# Redesigning a minibinder against a Microbacteriaceae metallopeptidase

One helical arginine stands out on this target, surrounded by acidic side chains from the starting binder. The target is a metallopeptidase family protein from Microbacteriaceae, possibly a single domain of it, and the binder is a 68-residue miniprotein.

Target sequence: MNTRRDLFEATVRASADYLVDLWPHELASLTIDVLPMPDQPEQVEGVARWRVVPSRMRVVLFRIPIERMSRLHRDDDWHRRLMVESCVFRAVGELIGKDPWELAPDRFRHG

Starting binder: MSKWNSPAAQRLLRVLRRELIRKAGLSDDDADEVLSNAISVESDFDPDDADDVEDFLHTVEYFARLIQ

Predicted structure:
């Protein structure tokens, strides 16, 4: 339970649970899957960090791009949690058409 | 002082290059391009960390699929 992968998945679950508690009607059918890398090319610059599938209320997170593009020190679990949480919020926001600060105002504090 | 210059990283790259050519059927140039792209994604790679190596293998597989 102490690998970087375990922390990633735990953070995704916690972030998703937080959002579902805030938006139970909008996110009742939300599913979030985690893959190590995209399973097909995406139409984005570089390697995609997530894909949304609105017809299925589904987000697919790509763990390696998220973790590796952050340039976080390997032992910086606190910043890693914040980065992962931010990706979940942004991906779910894209899925349902809400800005991340609208989704989670206490966590994002828009500037 | 790239960690990719370490003997462990270089051994890994040589093995993966050979596998890309022999098992995936890539040309020498395509195998080198795949590895170059996979290396470019990694900003904090430690060849002695089994999780880093496993993640790197996923990245190599991704770029190998793209080039084919």
């Amino acid at each position: 339970m102490n690998t970087r992968r375990d922390l990633f998945e735990a953070t995704v679950r916690a972030s998703a649970d937080y959002l579902v508690d805030l938006w139970p009607h909008e996110l009742a059918s939300l599913t979030i899957d985690v893959l190590p890398m995209p399973d097909q090319p995406e139409q984005v610059e570089g390697v995609a960090r997530w894909r949304v599938v609105p017809s299925r209320m589904r987000v697919v997170l790509f763990r390696i791009p998220i973790e590796r593009m952050s340039r976080l020190h390997r032992d910086d679990d606190w910043h890693r949690r914040l980065m992962v949480e931010s990706c979940v919020f942004r991906a779910v926001g894209e899925l349902i058409g809400k800005d991340p600060w609208e989704l989670a105002p206490d966590r994002f504090r828009h500037g | 002082m790239s960690k990719w210059n370490s003997p462990a990283a270089q051994r890994l790259l040589r093995v993966l290059r050979r596998e890309l050519i022999r098992k995936a059927g890539l040309s020498d140039d395509d195998a080198d391009e795949v590895l170059s792209n996979a290396i470019s994604v990694e900003s904090d790679f430690d060849p002695d960390d089994a999780d880093d190596v496993e993640d790197f293998l996923h990245t190599v597989e991704y770029f190998a699929r793209l080039i084919q």

That arginine is Arg68, and it forms salt bridges with binder Glu42, Asp52 and Asp55. The binder's third helix also pairs with target Arg4, Arg5 and Arg63, and rests against Pro36, Met37, Pro38, Pro41, Val47 and Ile64. All structures and binding effects here come from prediction, not from experiment.

Each round mutates the current lead, initially the starting binder, and is compared with it.

## Round 1: E42N/D49P/D55E

E42N/D49P/D55E is predicted to destabilize the complex severely. In the lead, binder Glu42 pairs with target Arg68, Asp49 grazes Arg4, and Asp55 bridges Arg63 and Arg68 while lying against Ile64. The variant has no reliable binding pose. Lost charge, a stiffer loop or a longer acid near target Glu67 could each contribute.

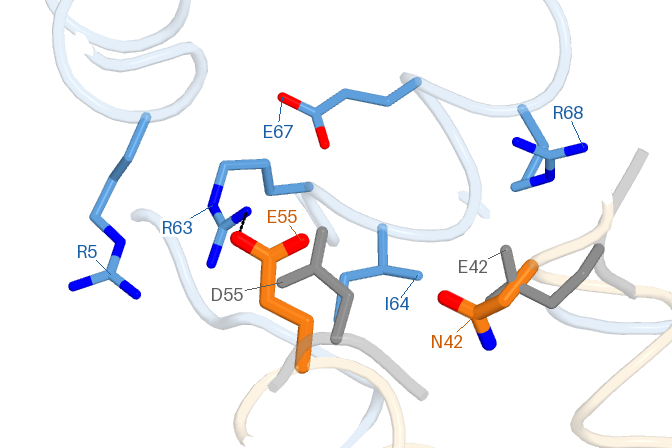
D55E and E42N near target Arg5, Arg63, Ile64, Glu67 and Arg68, with old side chains gray, new ones orange and target residues blue. Dashes in these pictures mark polar contacts in a single prediction; the text follows the consensus of the predictions, so the two can differ.

## Round 2: E54D/Y62W/L66I

A large predicted destabilization follows E54D/Y62W/L66I. On the lead's third helix, Glu54 pairs with target Arg5, Tyr62 covers Met37, Pro38 and Val47, and Leu66 meets Pro41. The mutations keep each chemical class but alter reach or shape, which may spoil the fit. No dependable pose emerges to show which matters.

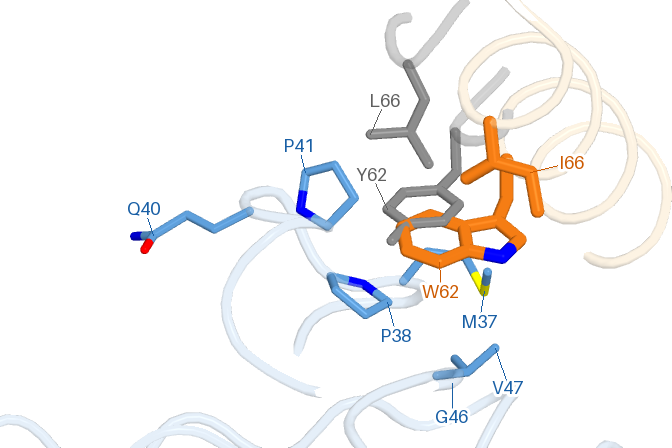
Y62W and L66I beside target Met37, Pro38, Pro41 and Val47.

## Round 3: S43D/F45I/D55G

S43D/F45I/D55G is predicted to destabilize the complex sharply. Binder Ser43 originally hydrogen-bonds to the target's Arg68 backbone, while Phe45 has no lasting contact. Glycine at 55 removes the carboxylate serving Arg63 and Arg68 and may also loosen the third helix. This is a plausible cause, though the variant cannot be placed with confidence.

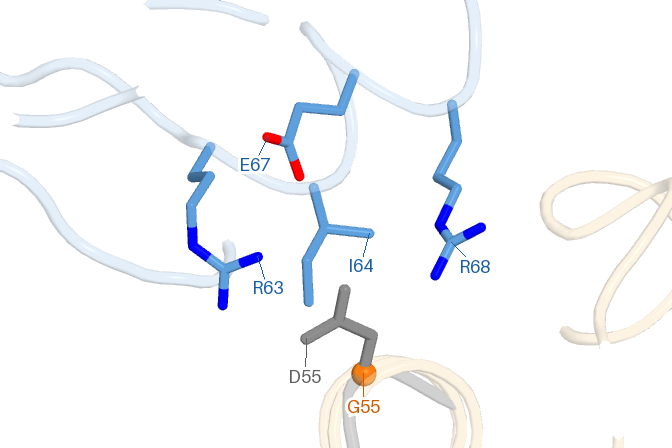
D55G laid onto the earlier design's pose, near target Arg63, Ile64, Glu67 and Arg68.

## Round 4: D46N

D46N leaves predicted stability essentially unchanged. Neither the acid nor the amide at this binder loop position holds a contact with the target, so the charge seems dispensable. The lead stays.

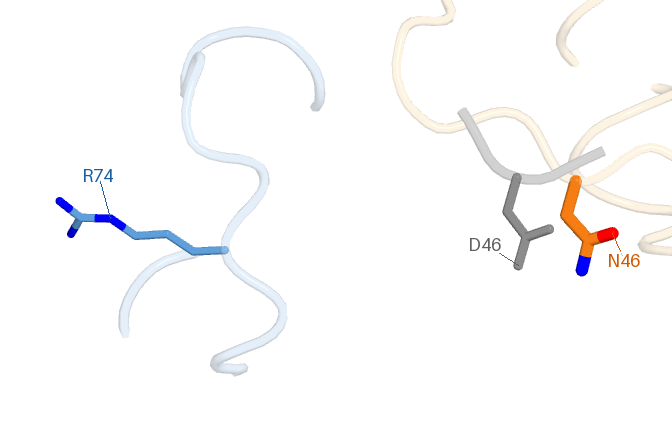
D46N with target Arg74.

## Round 5: D55E/F63V

With D55E/F63V, the complex is predicted to be far less stable. Binder Phe63 only brushes target Val47, although shrinking it could disturb the binder's own packing. Glutamate at 55 might overshoot the arginines or crowd target Glu67, but no trustworthy pose is available. Every replacement of Asp55 so far accompanies a large loss, always alongside other mutations.

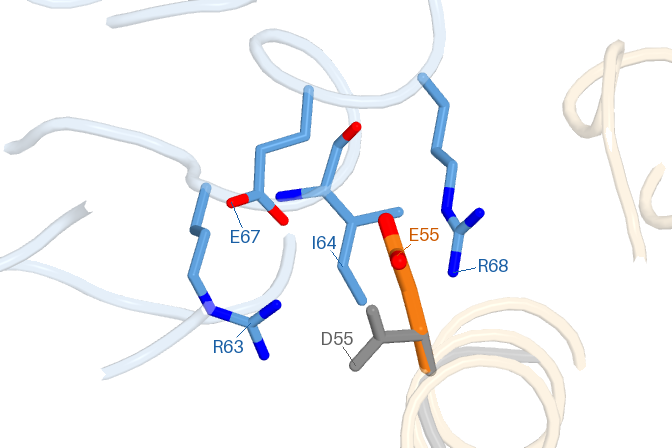
D55E laid onto the earlier design's pose, near target Arg63, Ile64, Glu67 and Arg68.

## Round 6: V41F

V41F is predicted to stabilize the complex greatly. Valine on the binder's second helix hardly reaches target Val47 and Arg68. Phenylalanine settles against Met37, Val47, Pro65 and Arg68, and its backbone hydrogen-bonds to Arg68. Binder Arg65 also gains a hydrogen bond to the target's Pro38 backbone.

The ring probably fills a mostly nonpolar space that valine leaves open. This lone mutation earns the credit, and the variant becomes the current lead.

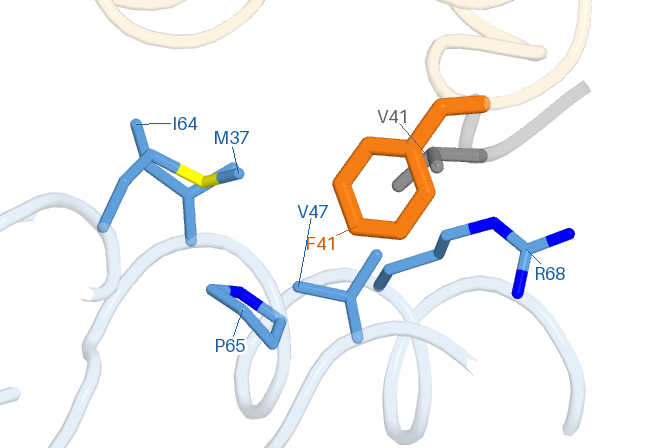
V41F among target Met37, Val47, Ile64, Pro65 and Arg68.

## Round 7: E33A/F41L

E33A/F41L is predicted to destabilize the complex. Binder position 33 stays clear of the target. Leu41 retains target Met37 and Val47 but loses Pro65 and Arg68, including the backbone hydrogen bond. A salt bridge gained between binder Glu42 and Arg68 does not compensate. Hydrophobicity alone seems insufficient at 41, and Phe41 stays.

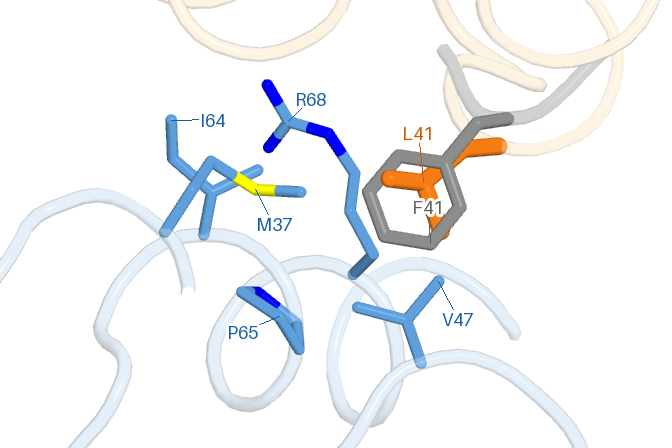
F41L among target Met37, Val47, Ile64, Pro65 and Arg68.

## Round 8: F41H/E54R

The prediction for F41H/E54R is a heavily destabilized complex. Binder His41 keeps its hold on target Arg68 but gives up Met37, Val47 and Pro65, as might suit a smaller, more polar ring. Arginine at 54 forfeits the salt bridge to target Arg5 and puts positive charge near it.

Binder Arg65 loses its bond to Pro38, and new target contacts from Tyr62 and Phe63 do not offset these losses. Either mutation could be responsible, and the lead stands.

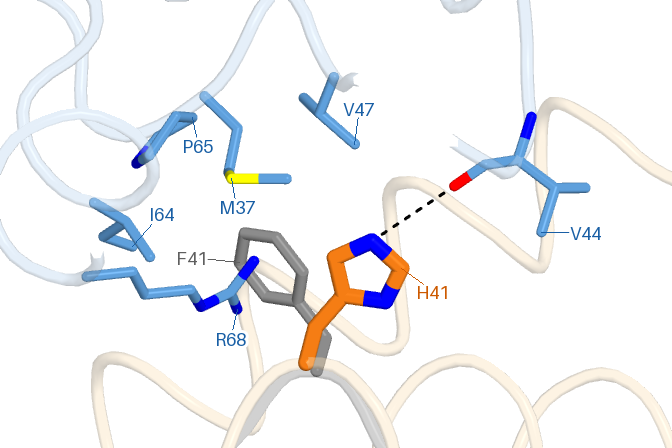
F41H near target Met37, Val44, Val47, Pro65 and Arg68.

## Round 9: M1N/E42L/L66K

M1N/E42L/L66K is predicted to stabilize the complex. Binder position 1 remains out of contact. Position 42 trades a salt bridge, by now with target Arg71, for a light touch on Ile64. Lys66 rests on target Pro41 as leucine did, presumably through its aliphatic stem.

Binder Tyr62 also reaches Pro41, while Arg65 loses its bond to Pro38. These shifts do not clearly explain the gain. All three mutations enter the current lead.

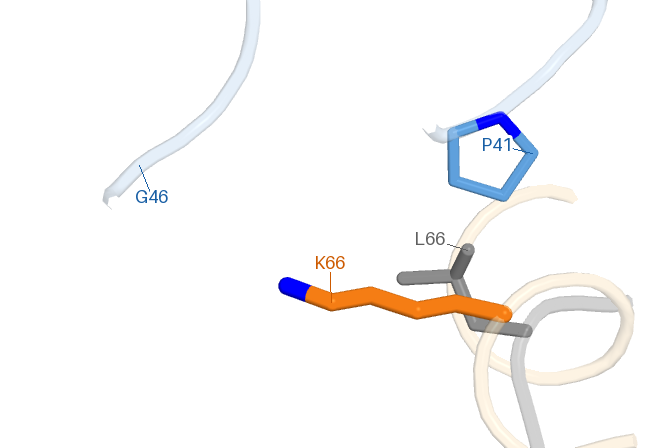
L66K beside target Pro41 and Gly46.

## Round 10: F45A/T59V

Predicted stability rises with F45A/T59V. Binder loop position 45 has no persistent target contact before or after. On the third helix, Thr59 skims target Met37 and Ile64, whereas Val59 packs against both. Exchanging a hydroxyl for a methyl should suit these nonpolar neighbors, though the mutations are not separated.

Binder His58 gains contact with Ile64 as Phe41 loses it, and Arg65 drops a hydrogen bond to the target's Asp39 backbone. Both mutations are carried forward.

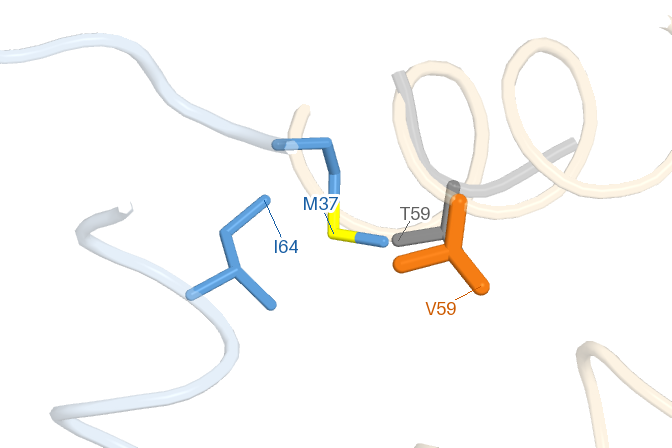
T59V beside target Met37 and Ile64.

## Round 11: F41Y/D44N/D51S

F41Y/D44N/D51S has no appreciable predicted effect on stability. Binder Tyr41 keeps target Val47 and Arg68 but loses Met37 and Pro65. Position 44 still just grazes Arg71. Ser51 gives up aspartate's hydrogen bonds with target Asn2 and Arg5 and only skims Arg4, while binder Arg65 gains a bond to the Asp39 backbone. The lost contacts appear expendable in this combination, and the lead is retained.

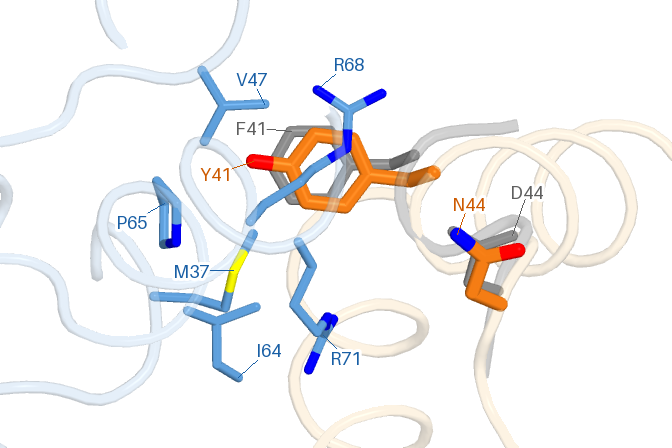
F41Y and D44N near target Met37, Val47, Pro65, Arg68 and Arg71.

## Round 12: S36A/N37S/D51G

The complex is predicted to be about as stable with S36A/N37S/D51G. Binder positions 36 and 37 do not engage the target in either form. Gly51 keeps only a faint contact with target Asn2, again suggesting that Asp51's hydrogen bonds add little. Nothing is carried forward.

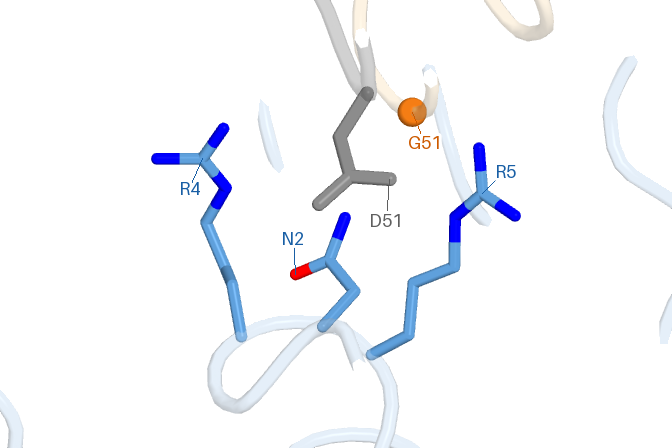
D51G near target Asn2, Arg4 and Arg5.

## Round 13: V34A/V59T/K66A

V34A/V59T/K66A is predicted neither to stabilize nor to destabilize the complex. Binder position 34 makes no stable target contact, and Ala66 still meets target Pro41. Restoring Thr59 loosens the packing on Met37 and Ile64 without a net cost, which cautions against crediting Val59 alone in round 10. The lead is unchanged.

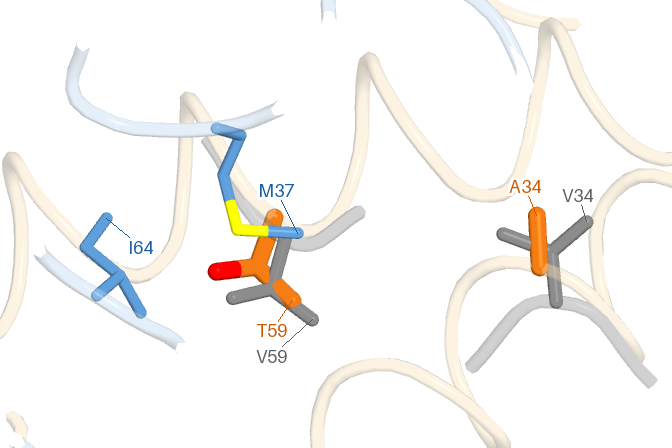
V59T and V34A, with target Met37 and Ile64.

## Round 14: F41Y/K66R

Predicted stability holds level under F41Y/K66R. Binder Tyr41 again keeps target Val47 and Arg68 while releasing Met37 and Pro65. Arg66 stays on Pro41 and adds a hydrogen bond to the Gly46 backbone, without a net benefit. Tyrosine seems an acceptable stand-in at 41, but the lead keeps phenylalanine.

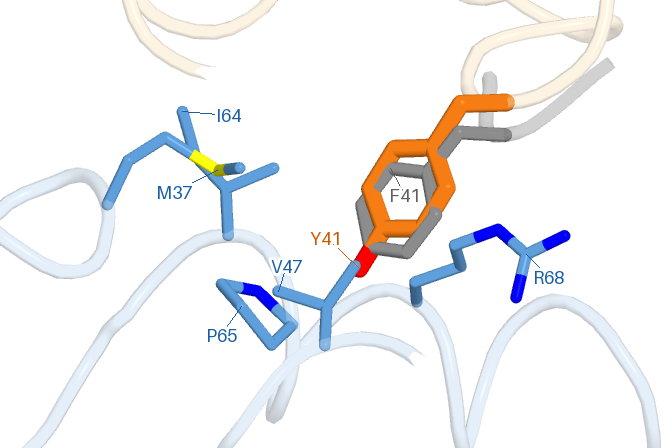
F41Y among target Met37, Val47, Ile64, Pro65 and Arg68.

## Round 15: D44E/D51Y/R65M

D44E/D51Y/R65M is predicted to destabilize the complex. Binder position 44 moves from brushing target Arg71 to pairing with Arg68, and Tyr51 abandons Asn2 and Arg5 for a slight touch on Arg71. Met65 replaces a hydrogen bond to the Pro38 backbone with packing on Asp39, Gln40 and Pro41.

The pose shifts, and binder Asp52 gains a salt bridge to Arg5. Since smaller residues at 51 are tolerated, tyrosine's bulk may be a factor, but no mutation is isolated. The lead stays.

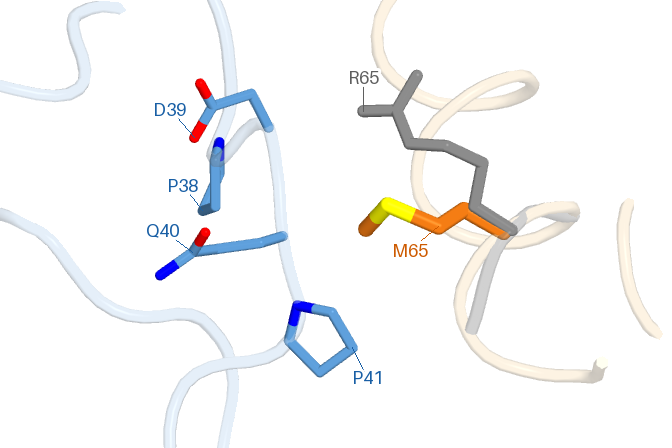
R65M beside target Pro38, Asp39, Gln40 and Pro41.

## Round 16: V15R/D28P

V15R/D28P makes little difference to predicted stability. These positions, on the binder's first and second helices, remain away from the target. Binder Asp52 picks up a salt bridge with target Arg71, but the lead is not displaced.

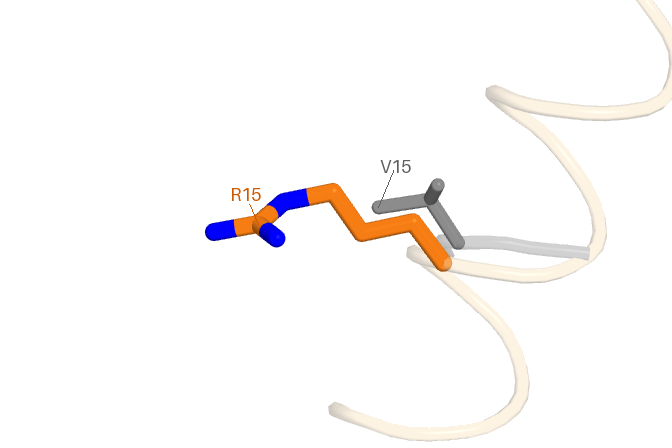
V15R, with no target residue close enough to be drawn.

## What the target favors

The best design is the round 10 lead, carrying M1N/V41F/E42L/F45A/T59V/L66K. Its interface is modelled with confidence, and its complex is predicted to be far more stable than the starting one.

Final binder: NSKWNSPAAQRLLRVLRRELIRKAGLSDDDADEVLSNAISFLSDADPDDADDVEDFLHVVEYFARKIQ

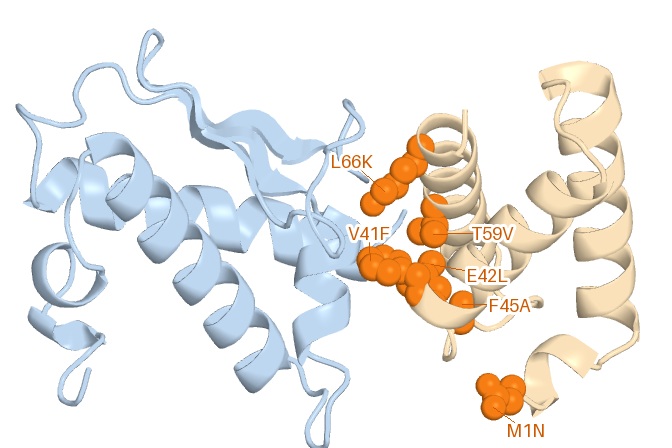
The final complex, with the target pale blue, the binder pale orange and side chains that differ from the start as orange spheres.

The predictions most clearly favor a large aromatic ring at binder position 41, against target Met37, Val47, Pro65 and Arg68. Phenylalanine meets them all, and tyrosine fares comparably. Valine does much worse, and variants carrying leucine or histidine also lose ground. Binder Leu42, His58, Val59 and Tyr62 extend the packing across target Pro36, Met37, Pro38, Val47 and Ile64, although threonine can serve at 59.

Beside this patch, the predictions favor acids on the third helix: Asp52 for target Arg4, Glu54 for Arg5, and Asp55 for Arg4, Arg5 and Arg63. Replacing Glu54 or Asp55, even with the other acid, or enlarging Tyr62 is best avoided, though that evidence comes only from combined mutations.

The edges are more permissive. Lysine, arginine and alanine at binder position 66 all meet target Pro41, and position 51 accepts aspartate, serine or glycine. Tyrosine there and methionine in place of Arg65 remain suspect. Extra salt bridges or hydrogen bonds do not reliably improve predicted stability, and the clearest gain comes from filling the space beside target Arg68.